# Substitutions in a nanobody against lipoate–protein ligase

The target is a lipoate–protein ligase from Nitrososphaerota, or possibly one domain of it.

Target sequence: MKNLANIFKAKKLIKISMSYDNKKNVIGSIKITGDFFIHPEETLETLEDNLANTKLERNEISKKVEESLKNSEAFGFDVNSMTDAIMGCLKNE

Starting nanobody, numbered sequentially along the chain: EVQLVESGGGLVQPGRSLTLSCAASGFTVSDYIMGWYRQAPGKQRELVAAIVGDDTYYADSVKGRFTISRDNAKNSIYLQMNSLRPEDTALYYCAARNYDWSRFRYWGQGTQVTVSS

Co-folded model of the target and the binder:
Amino acid sequence: MKNLANIFKAKKLIKISMSYDNKKNVIGSIKITGDFFIHPEETLETLEDNLANTKLERNEISKKVEESLKNSEAFGFDVNSMTDAIMGCLKNE
Amino acid sequence: EVQLVESGGGLVQPGRSLTLSCAASGFTVSDYIMGWYRQAPGKQRELVAAIVGDDTYYADSVKGRFTISRDNAKNSIYLQMNSLRPEDTALYYCAARNYDWSRFRYWGQGTQVTVSS
């Protein structure tokens, strides 16, 4: 497991911290923070949970982000910018 | 020690205005995401307004009537409530979240707002 991180500027700042299995190309655990806002607040924890054990590949990540956010309101990012923030962790390796 | 102290609640007639204050200690409000929540009897706590840097967010039910603001010199946030309605009756809470948290963790004890004839 490696520790990966990214700081990405969407409309608001997104900070990603994750454990990553580079042999399987899979997220272990992930923490998403920043100066964005999500309602209901539990949505962010749901997204983090759904991303656990997910292949770190754009189509898989985008699908999980979209599914996790579908009944929420987000301020400061959208599905595409959150996906970019998460995928950016590989560029910082 | 972190503390959030709300004030300014009270009994007001429909259509009137009220300003809530929240004084913070133990942290700097401009470094945090700050919010106002409310809880009516028998209902879940709901977000009313939030301030993130210079940006604001409002629940649809209060948009155009309520204004959140921040005074960094007094380390405080405010909620200006105009055109109050009976359905705004609730216990109003000040809350804070830093940028490394996924949820609001600092909460005040609340100030009661009652809108009634």
């Amino acid at each position: 497991m490696k520790n990966l991180a990214n700081i990405f500027k969407a409309k608001k700042l997104i900070k990603i911290s994750m454990s990553y299995d580079n042999k399987k190309n899979v997220i272990g655990s992930i923490k998403i923070t920043g100066d964005f806002f999500i309602h209901p607040e539990e949505t962010l924890e749901t997204l983090e949970d759904n991303l656990a054990n997910t292949k770190l590949e754009r189509n898989e990540i985008s699908k999980k982000v979209e599914e996790s956010l579908k009944n929420s309101e987000a301020f400061g990012f959208d599905v595409n910018s959150m996906t970019d923030a998460i995928m950016g962790c590989l560029k910082n390796e | 020690e972190v503390q959030l102290v709300e004030s300014g609640g009270g009994l007001v007639q429909p259509g009137r205005s009220l300003t809530l204050s929240c004084a913070a200690s133990g942290f700097t409000v401009s470094d945090y995401i700050m919010g106002w929540y409310r809880q009516a009897p028998g209902k879940q706590r709901e977000l009313v307004a939030a301030i993130v840097g210079d940006d604001t967010y409002y629940a649809d039910s209060v948009k155009g009537r309520f204004t959140i603001s921040r005074d960094n010199a007094k380390n405080s946030i405010y909620l200006q409530m105009n055109s109050l309605r009976p359905e705004d009756t609730a216990l109003y809470y000040c809350a804070a979240r830093n940028y490394d948290w996924s949820r609001f963790r600092y909460w005040g004890q609340g100030t009661q707002v009652t809108v009634s004839s």

All structures and binding outcomes here are computed predictions, and none is an experimental measurement.

## Trial 1: Y57N

Y57N appears detrimental to predicted binding. It replaces an aromatic ring in the binder's CDR2 loop with a short, polar amide. Neither design has a reliable placement on the target, so no contact explains the difference. The starting design remains the baseline.

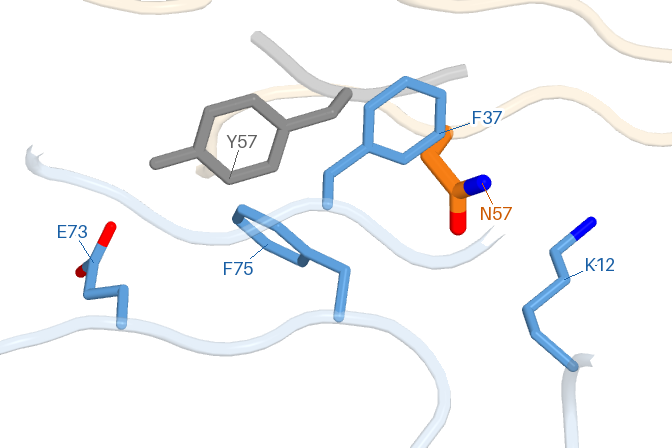
Y57N, with the old side chain in gray, the new one in orange, and target residues K12, F37, E73 and F75 in blue. Dashes in these pictures mark polar contacts in a single prediction; the discussion ignores those that don't recur across predictions.

## Trial 2: D55S

D55S probably leaves the nanobody binding less tightly, according to the prediction. Serine removes a negative charge from CDR2 while keeping the position small and polar. The binding geometry remains unresolved, and the substitution is dropped.

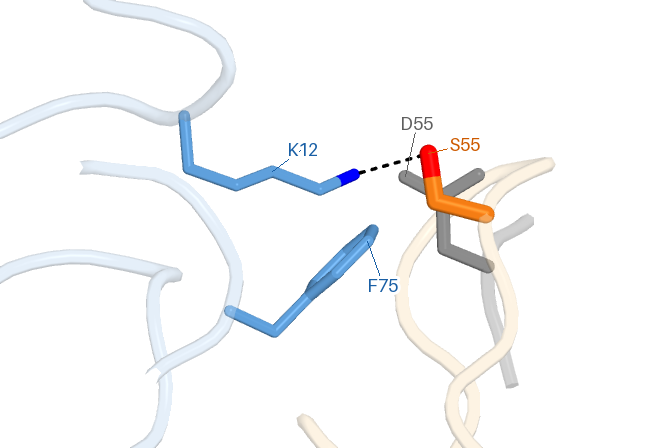
D55S, shown with target residues K12 and F75.

## Trial 3: R97Q

In the R97Q variant, the modelled interaction with the target is weakened. Glutamine can still form hydrogen bonds from this CDR3 position, but it lacks arginine's charge and reach. Without a dependable structure, neither loss can be tied to a contact. The baseline keeps R97.

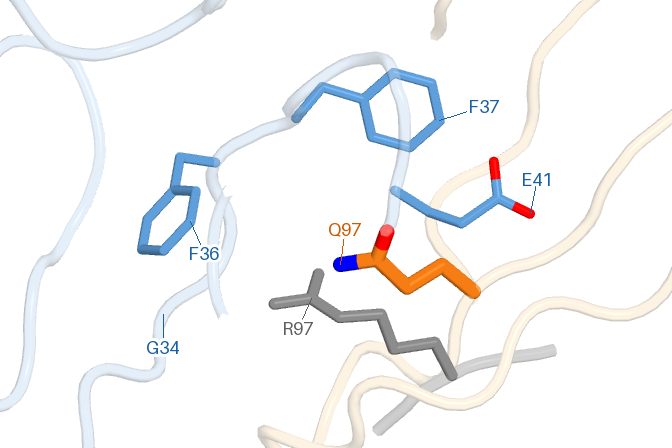
R97Q, shown with target residues G34, F36, F37 and E41.

## Trial 4: V52R

V52R likely disfavors formation of the predicted complex. A compact hydrophobic residue in CDR2 becomes long and positively charged. Either property could be hard to accommodate, though the binder's placement is too uncertain to tell. V52 stays.

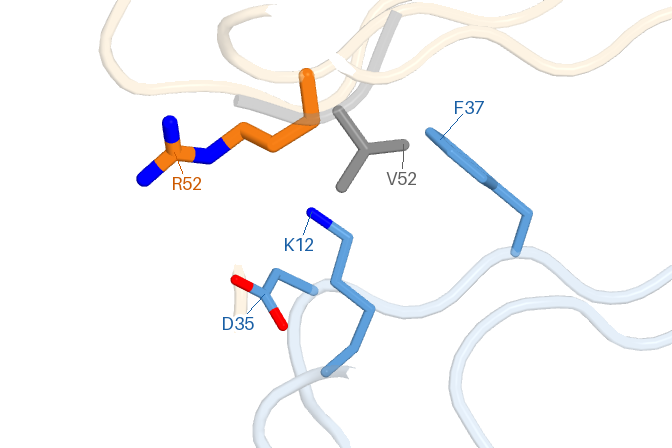
V52R, shown with target residues K12, D35 and F37.

## Trial 5: R97K

Against the baseline, R97K is predicted to leave binding about the same. Lysine preserves the positive charge that glutamine removes, which hints that charge matters here, although there is still no trustworthy complex to inspect. The substitution is not carried forward.

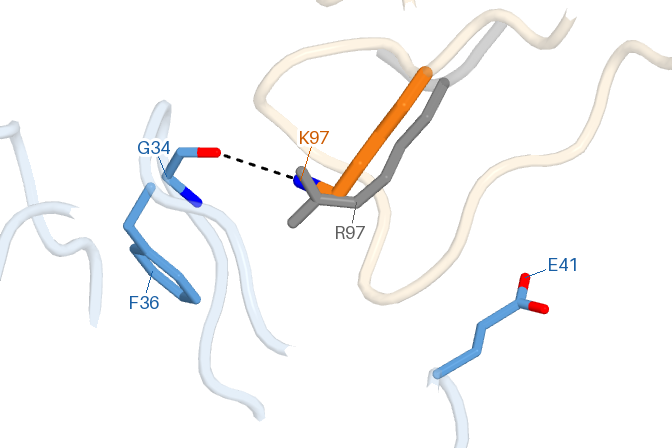
R97K, shown with target residues G34, F36 and E41.

## Trial 6: F104L

Binding after F104L is tentatively predicted to be reduced. Leucine keeps this CDR3 position hydrophobic but gives up the flat aromatic ring. Neither design settles convincingly on the target, so the cause is unknown. F104 is retained.

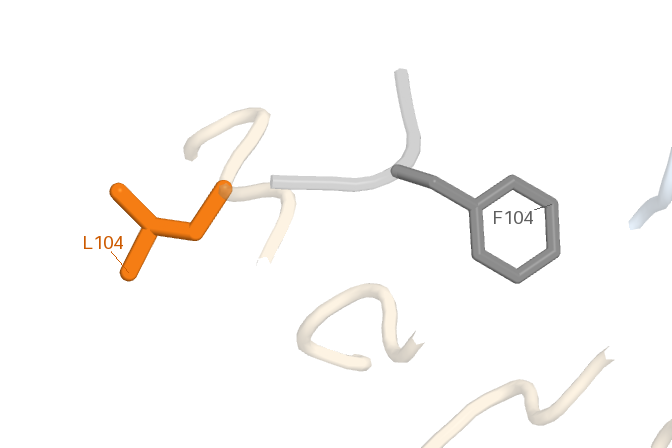
F104L, with the old binder laid onto the new pose and no target residue near enough to draw.

## Trial 7: D55F

D55F appears beneficial to predicted binding. The nanobody now takes up a well-defined position, with its F55 lying against target F37 and F75.

A carboxylate is costly to strip of water beside such nonpolar rings, whereas a phenyl group can bury their surface along with its own. Since serine also removes the charge yet fares worse than aspartate, the gain probably depends on the added hydrophobic packing. The D55F design becomes the baseline.

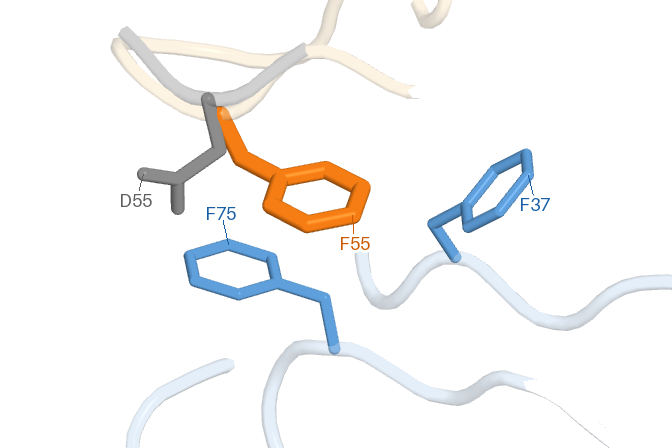
D55F, with the old binder laid onto the new pose, beside target residues F37 and F75.

## Trial 8: F104R

F104R probably leaves the nanobody binding about as tightly in the prediction. Binder F104 hydrogen bonds to target E41 through its backbone, while R104 makes no persistent contact.

The surrounding interface also rearranges. Binder Y37 gains packing and a hydrogen bond with target E41, and binder R103 shifts its packing from target E41 to L44. Binder R97 loses its hydrogen bonds to the backbone of target G34 and F36. These gains and losses may roughly cancel, and the baseline stands.

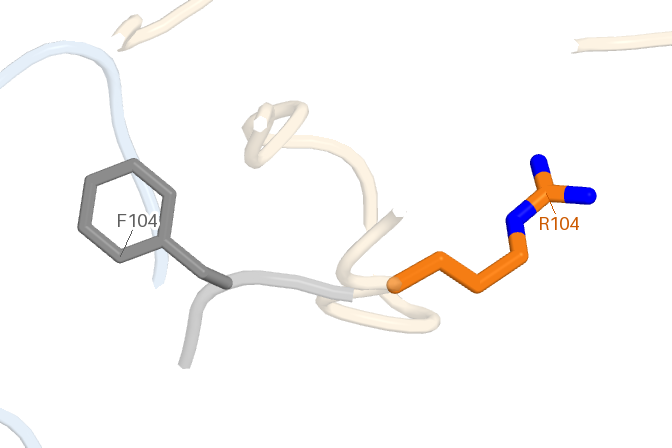
F104R, with the old binder laid onto the new pose and no target residue within drawing distance.

## Trial 9: D100S

In the D100S variant, the computed interaction is weakened. Binder D100, in CDR3, forms a salt bridge with target K15. Neutral serine cannot replace that charge pairing, and the binder's placement becomes uncertain again. The bridge may therefore help hold the loop on the target. D100 is kept.

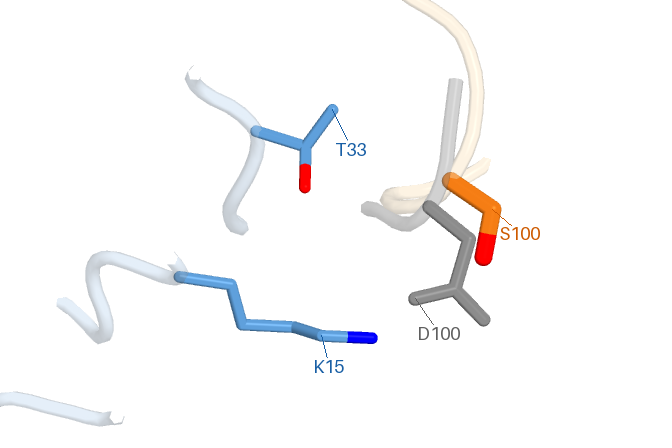
D100S, shown with target residues K15 and T33.

## Trial 10: Y57F

Y57F likely leaves predicted complex formation unaffected. Binder Y57 rests against target F37, H39 and E73 and hydrogen bonds to H39. Phenylalanine, lacking the hydroxyl, loses that bond and the E73 contact but still meets F37 and H39. The ring thus seems to supply most of what this position contributes. The baseline keeps tyrosine.

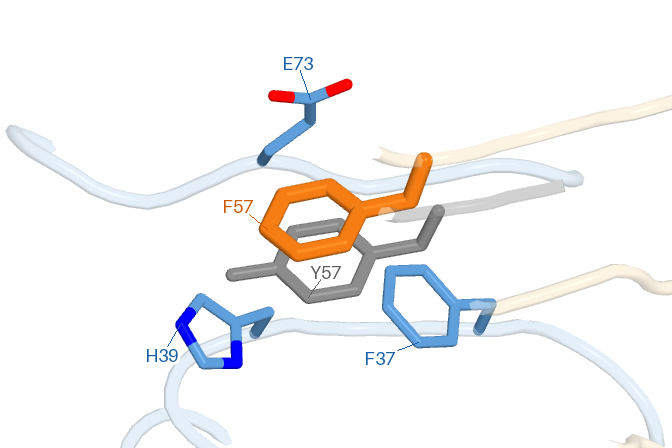
Y57F, shown with target residues F37, H39 and E73.

## Trial 11: R97I

Against the baseline, R97I is predicted to make a poorer binder. Binder R97 hydrogen bonds to the backbone of target G34 and F36, a role well suited to a long side chain tipped with donors. Isoleucine's branched hydrocarbon has no donors, which may explain why the complex loses its defined geometry. The substitution is discarded.

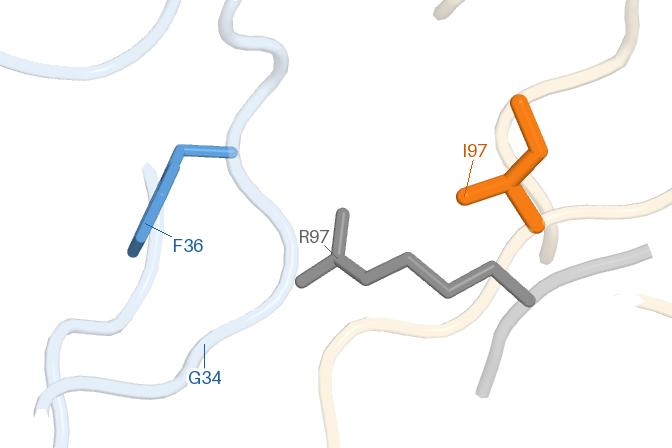
R97I, shown with target residues G34 and F36.

## Trial 12: Y99A

Binding after Y99A is greatly improved, at least in prediction. Binder Y99, in CDR3, lies against target K15, G34 and D35, and its backbone hydrogen bonds to that of G34. Alanine gives up the K15 contact, keeps the others, and adds a backbone hydrogen bond to target T33.

Recognition here seems to depend on the main chain. A methyl group plausibly lets the loop fit against the target strand more comfortably than a bulky ring does. The baseline is now D55F/Y99A.

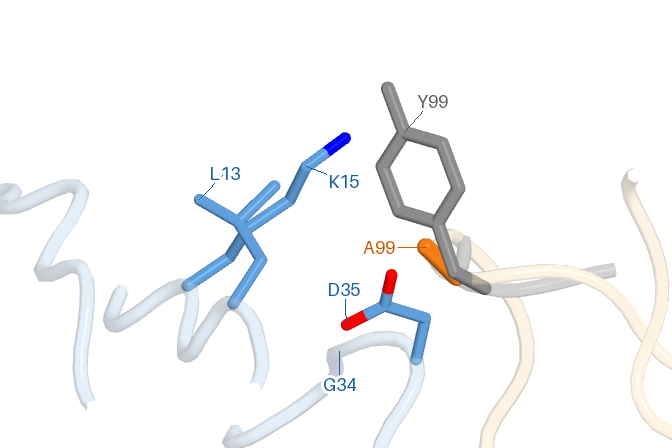
Y99A, shown with target residues L13, K15, G34 and D35.

## Trial 13: F55E

F55E appears strongly detrimental to predicted binding. Binder position 55 loses its packing against target F37 and F75, and the glutamate forms a salt bridge with target K11 instead. Binder Y57 picks up a contact with target F75.

These new contacts evidently fail to compensate, perhaps because an ion pair competing with water is worth less than a cluster of aromatic rings. The result agrees with the poorer showing of aspartate and serine here. F55 stays.

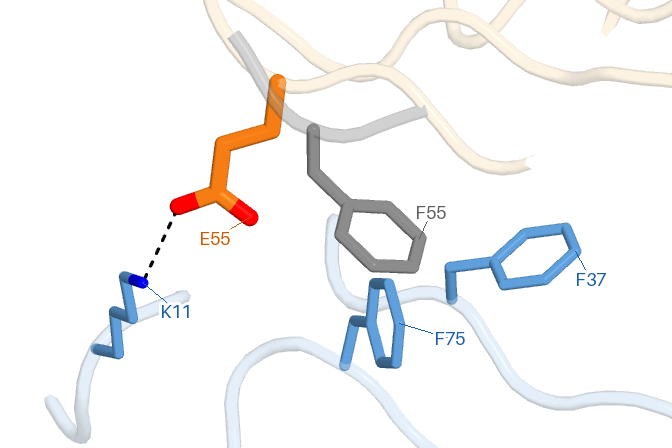
F55E, shown with target residues K11, F37 and F75.

## Trial 14: A99F

A99F probably leaves the nanobody binding far less tightly, as modelled. Binder F99 retains the backbone hydrogen bond with target G34 and the contact with D35, but loses the bond to T33 and the packing against G34. Elsewhere, binder I33 loses contact with target D35, and binder D60 comes close to the like charge of target E73.

Phenylalanine and tyrosine both fare much worse than alanine, which points to the ring's bulk, more than the hydroxyl, as the likely obstacle. A99 is retained.

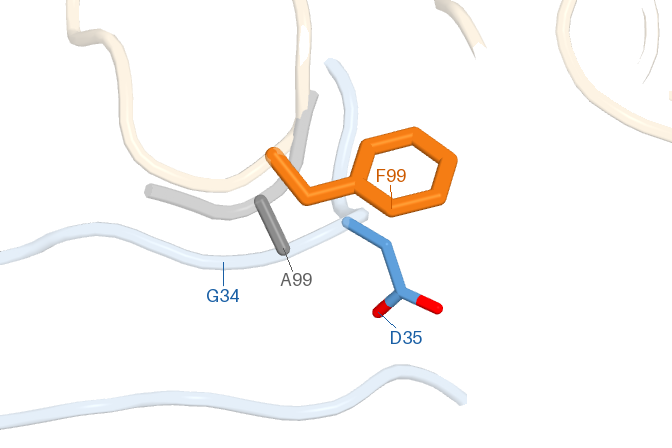
A99F, shown with target residues G34 and D35.

## Trial 15: R97L

In the R97L variant, the predicted interaction is greatly weakened. Leucine's side chain cannot reproduce arginine's hydrogen bonds to the backbone of target G34 and F36, and the binder no longer has a reliable orientation. Together with the isoleucine and glutamine results, this suggests a need for a long, positively charged donor. R97 remains in the baseline.

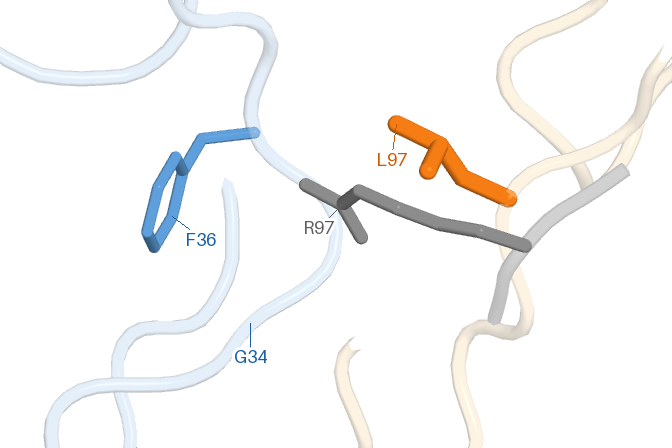
R97L, shown with target residues G34 and F36.

## Trial 16: W101E

W101E likely favors formation of the modelled complex. At this CDR3 position, both tryptophan and glutamate merely graze target T33, so the contacts do not explain the gain. Glutamate may be better suited to a site that makes so little contact and could face water, but that is conjecture. The baseline becomes D55F/Y99A/W101E.

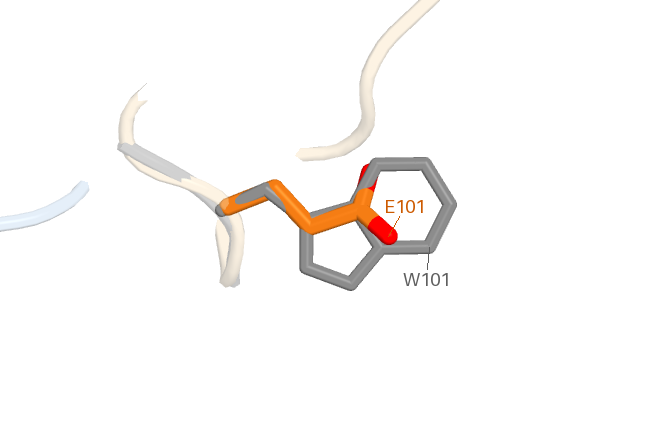
W101E, with no target residue close enough to be drawn.

## Trial 17: Y57R

Against the baseline, Y57R is predicted to give a weaker binder. Binder Y57 sits against target F37, H39 and E73. Arginine still touches F37 and E73 and adds a salt bridge with the latter, but loses H39. As at position 55, a new ion pair seems a poor exchange for aromatic packing, a reading that also fits the decline with asparagine. Y57 is kept.

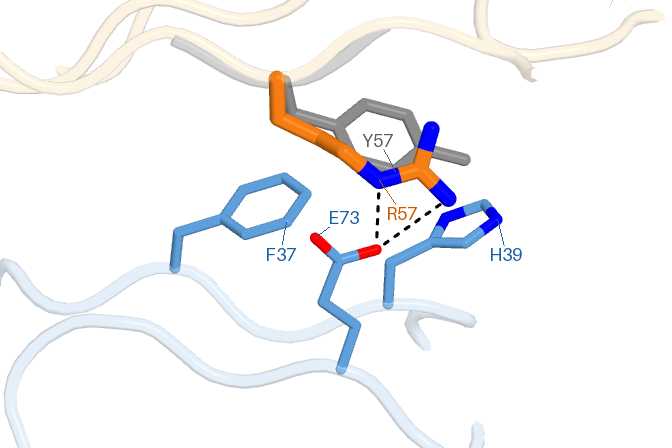
Y57R, shown with target residues F37, H39 and E73.

## Trial 18: Y57F

Binding after Y57F is tentatively predicted to be unchanged on this baseline too. Phenylalanine preserves tyrosine's packing against target F37, H39 and E73, and binder V52 gains a contact with target F75. The hydroxyl again seems dispensable, but removing it brings no clear advantage, and the substitution is not adopted.

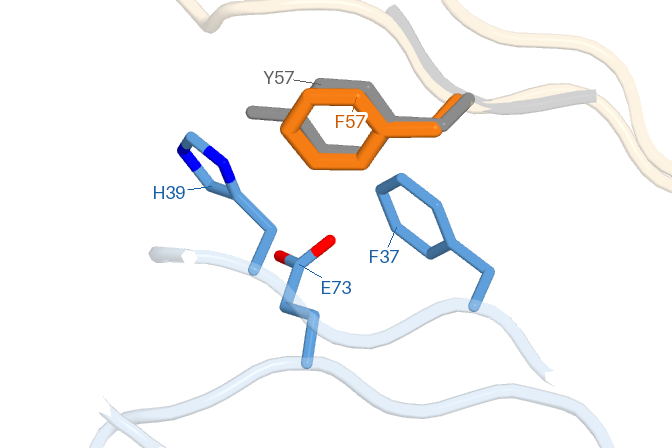
Y57F, shown beside target residues F37, H39 and E73.

## The resulting design

The best design overall is D55F/Y99A/W101E. It is predicted to bind far better than the starting nanobody, and its interface is modelled with confidence.

Final sequence: EVQLVESGGGLVQPGRSLTLSCAASGFTVSDYIMGWYRQAPGKQRELVAAIVGDFTYYADSVKGRFTISRDNAKNSIYLQMNSLRPEDTALYYCAARNADESRFRYWGQGTQVTVSS

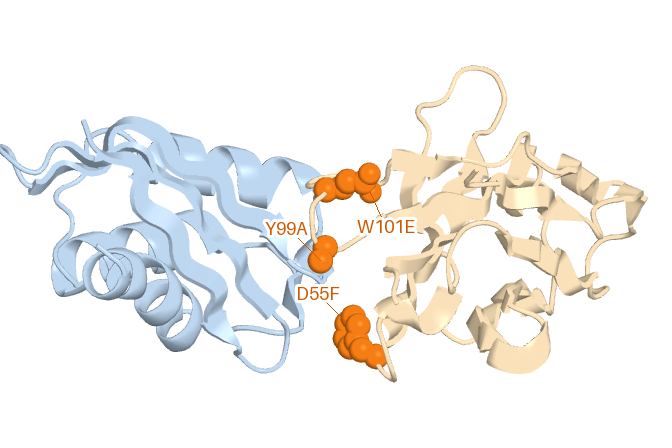
The whole final complex, with the target in pale blue, the binder in pale orange, and the D55F/Y99A/W101E side chains as orange spheres.

## What this target wants from a binder

The predictions favor a hydrophobic surface around target F37, supplied by binder framework residue L47 and by A50, V52, F55 and Y57 in CDR2. Phenylalanine is the best residue tried at position 55, where it also reaches target F75. Position 57 favors an aromatic ring against target F37 and H39, with tyrosine and phenylalanine serving about equally.

In CDR3, the predictions favor recognition of the target's backbone, supported by charge pairs. Binder R97 donates hydrogen bonds to target G34 and F36, a small residue at position 99 lies against G34 and D35, and binder D100 pairs with target K15. Binder R103 forms salt bridges with E41 and E45 on a target helix, although no trial tests it directly. Binder F104 meets target E41 through its backbone, and its side-chain preference is unclear. Glutamate is favored over tryptophan at position 101, for no evident structural reason.

The changes that the predictions disfavor in the binder are polar or charged residues at positions 52, 55 and 57, even where a salt bridge results, along with aromatic bulk at position 99 and loss of the charged side chains at positions 97 and 100.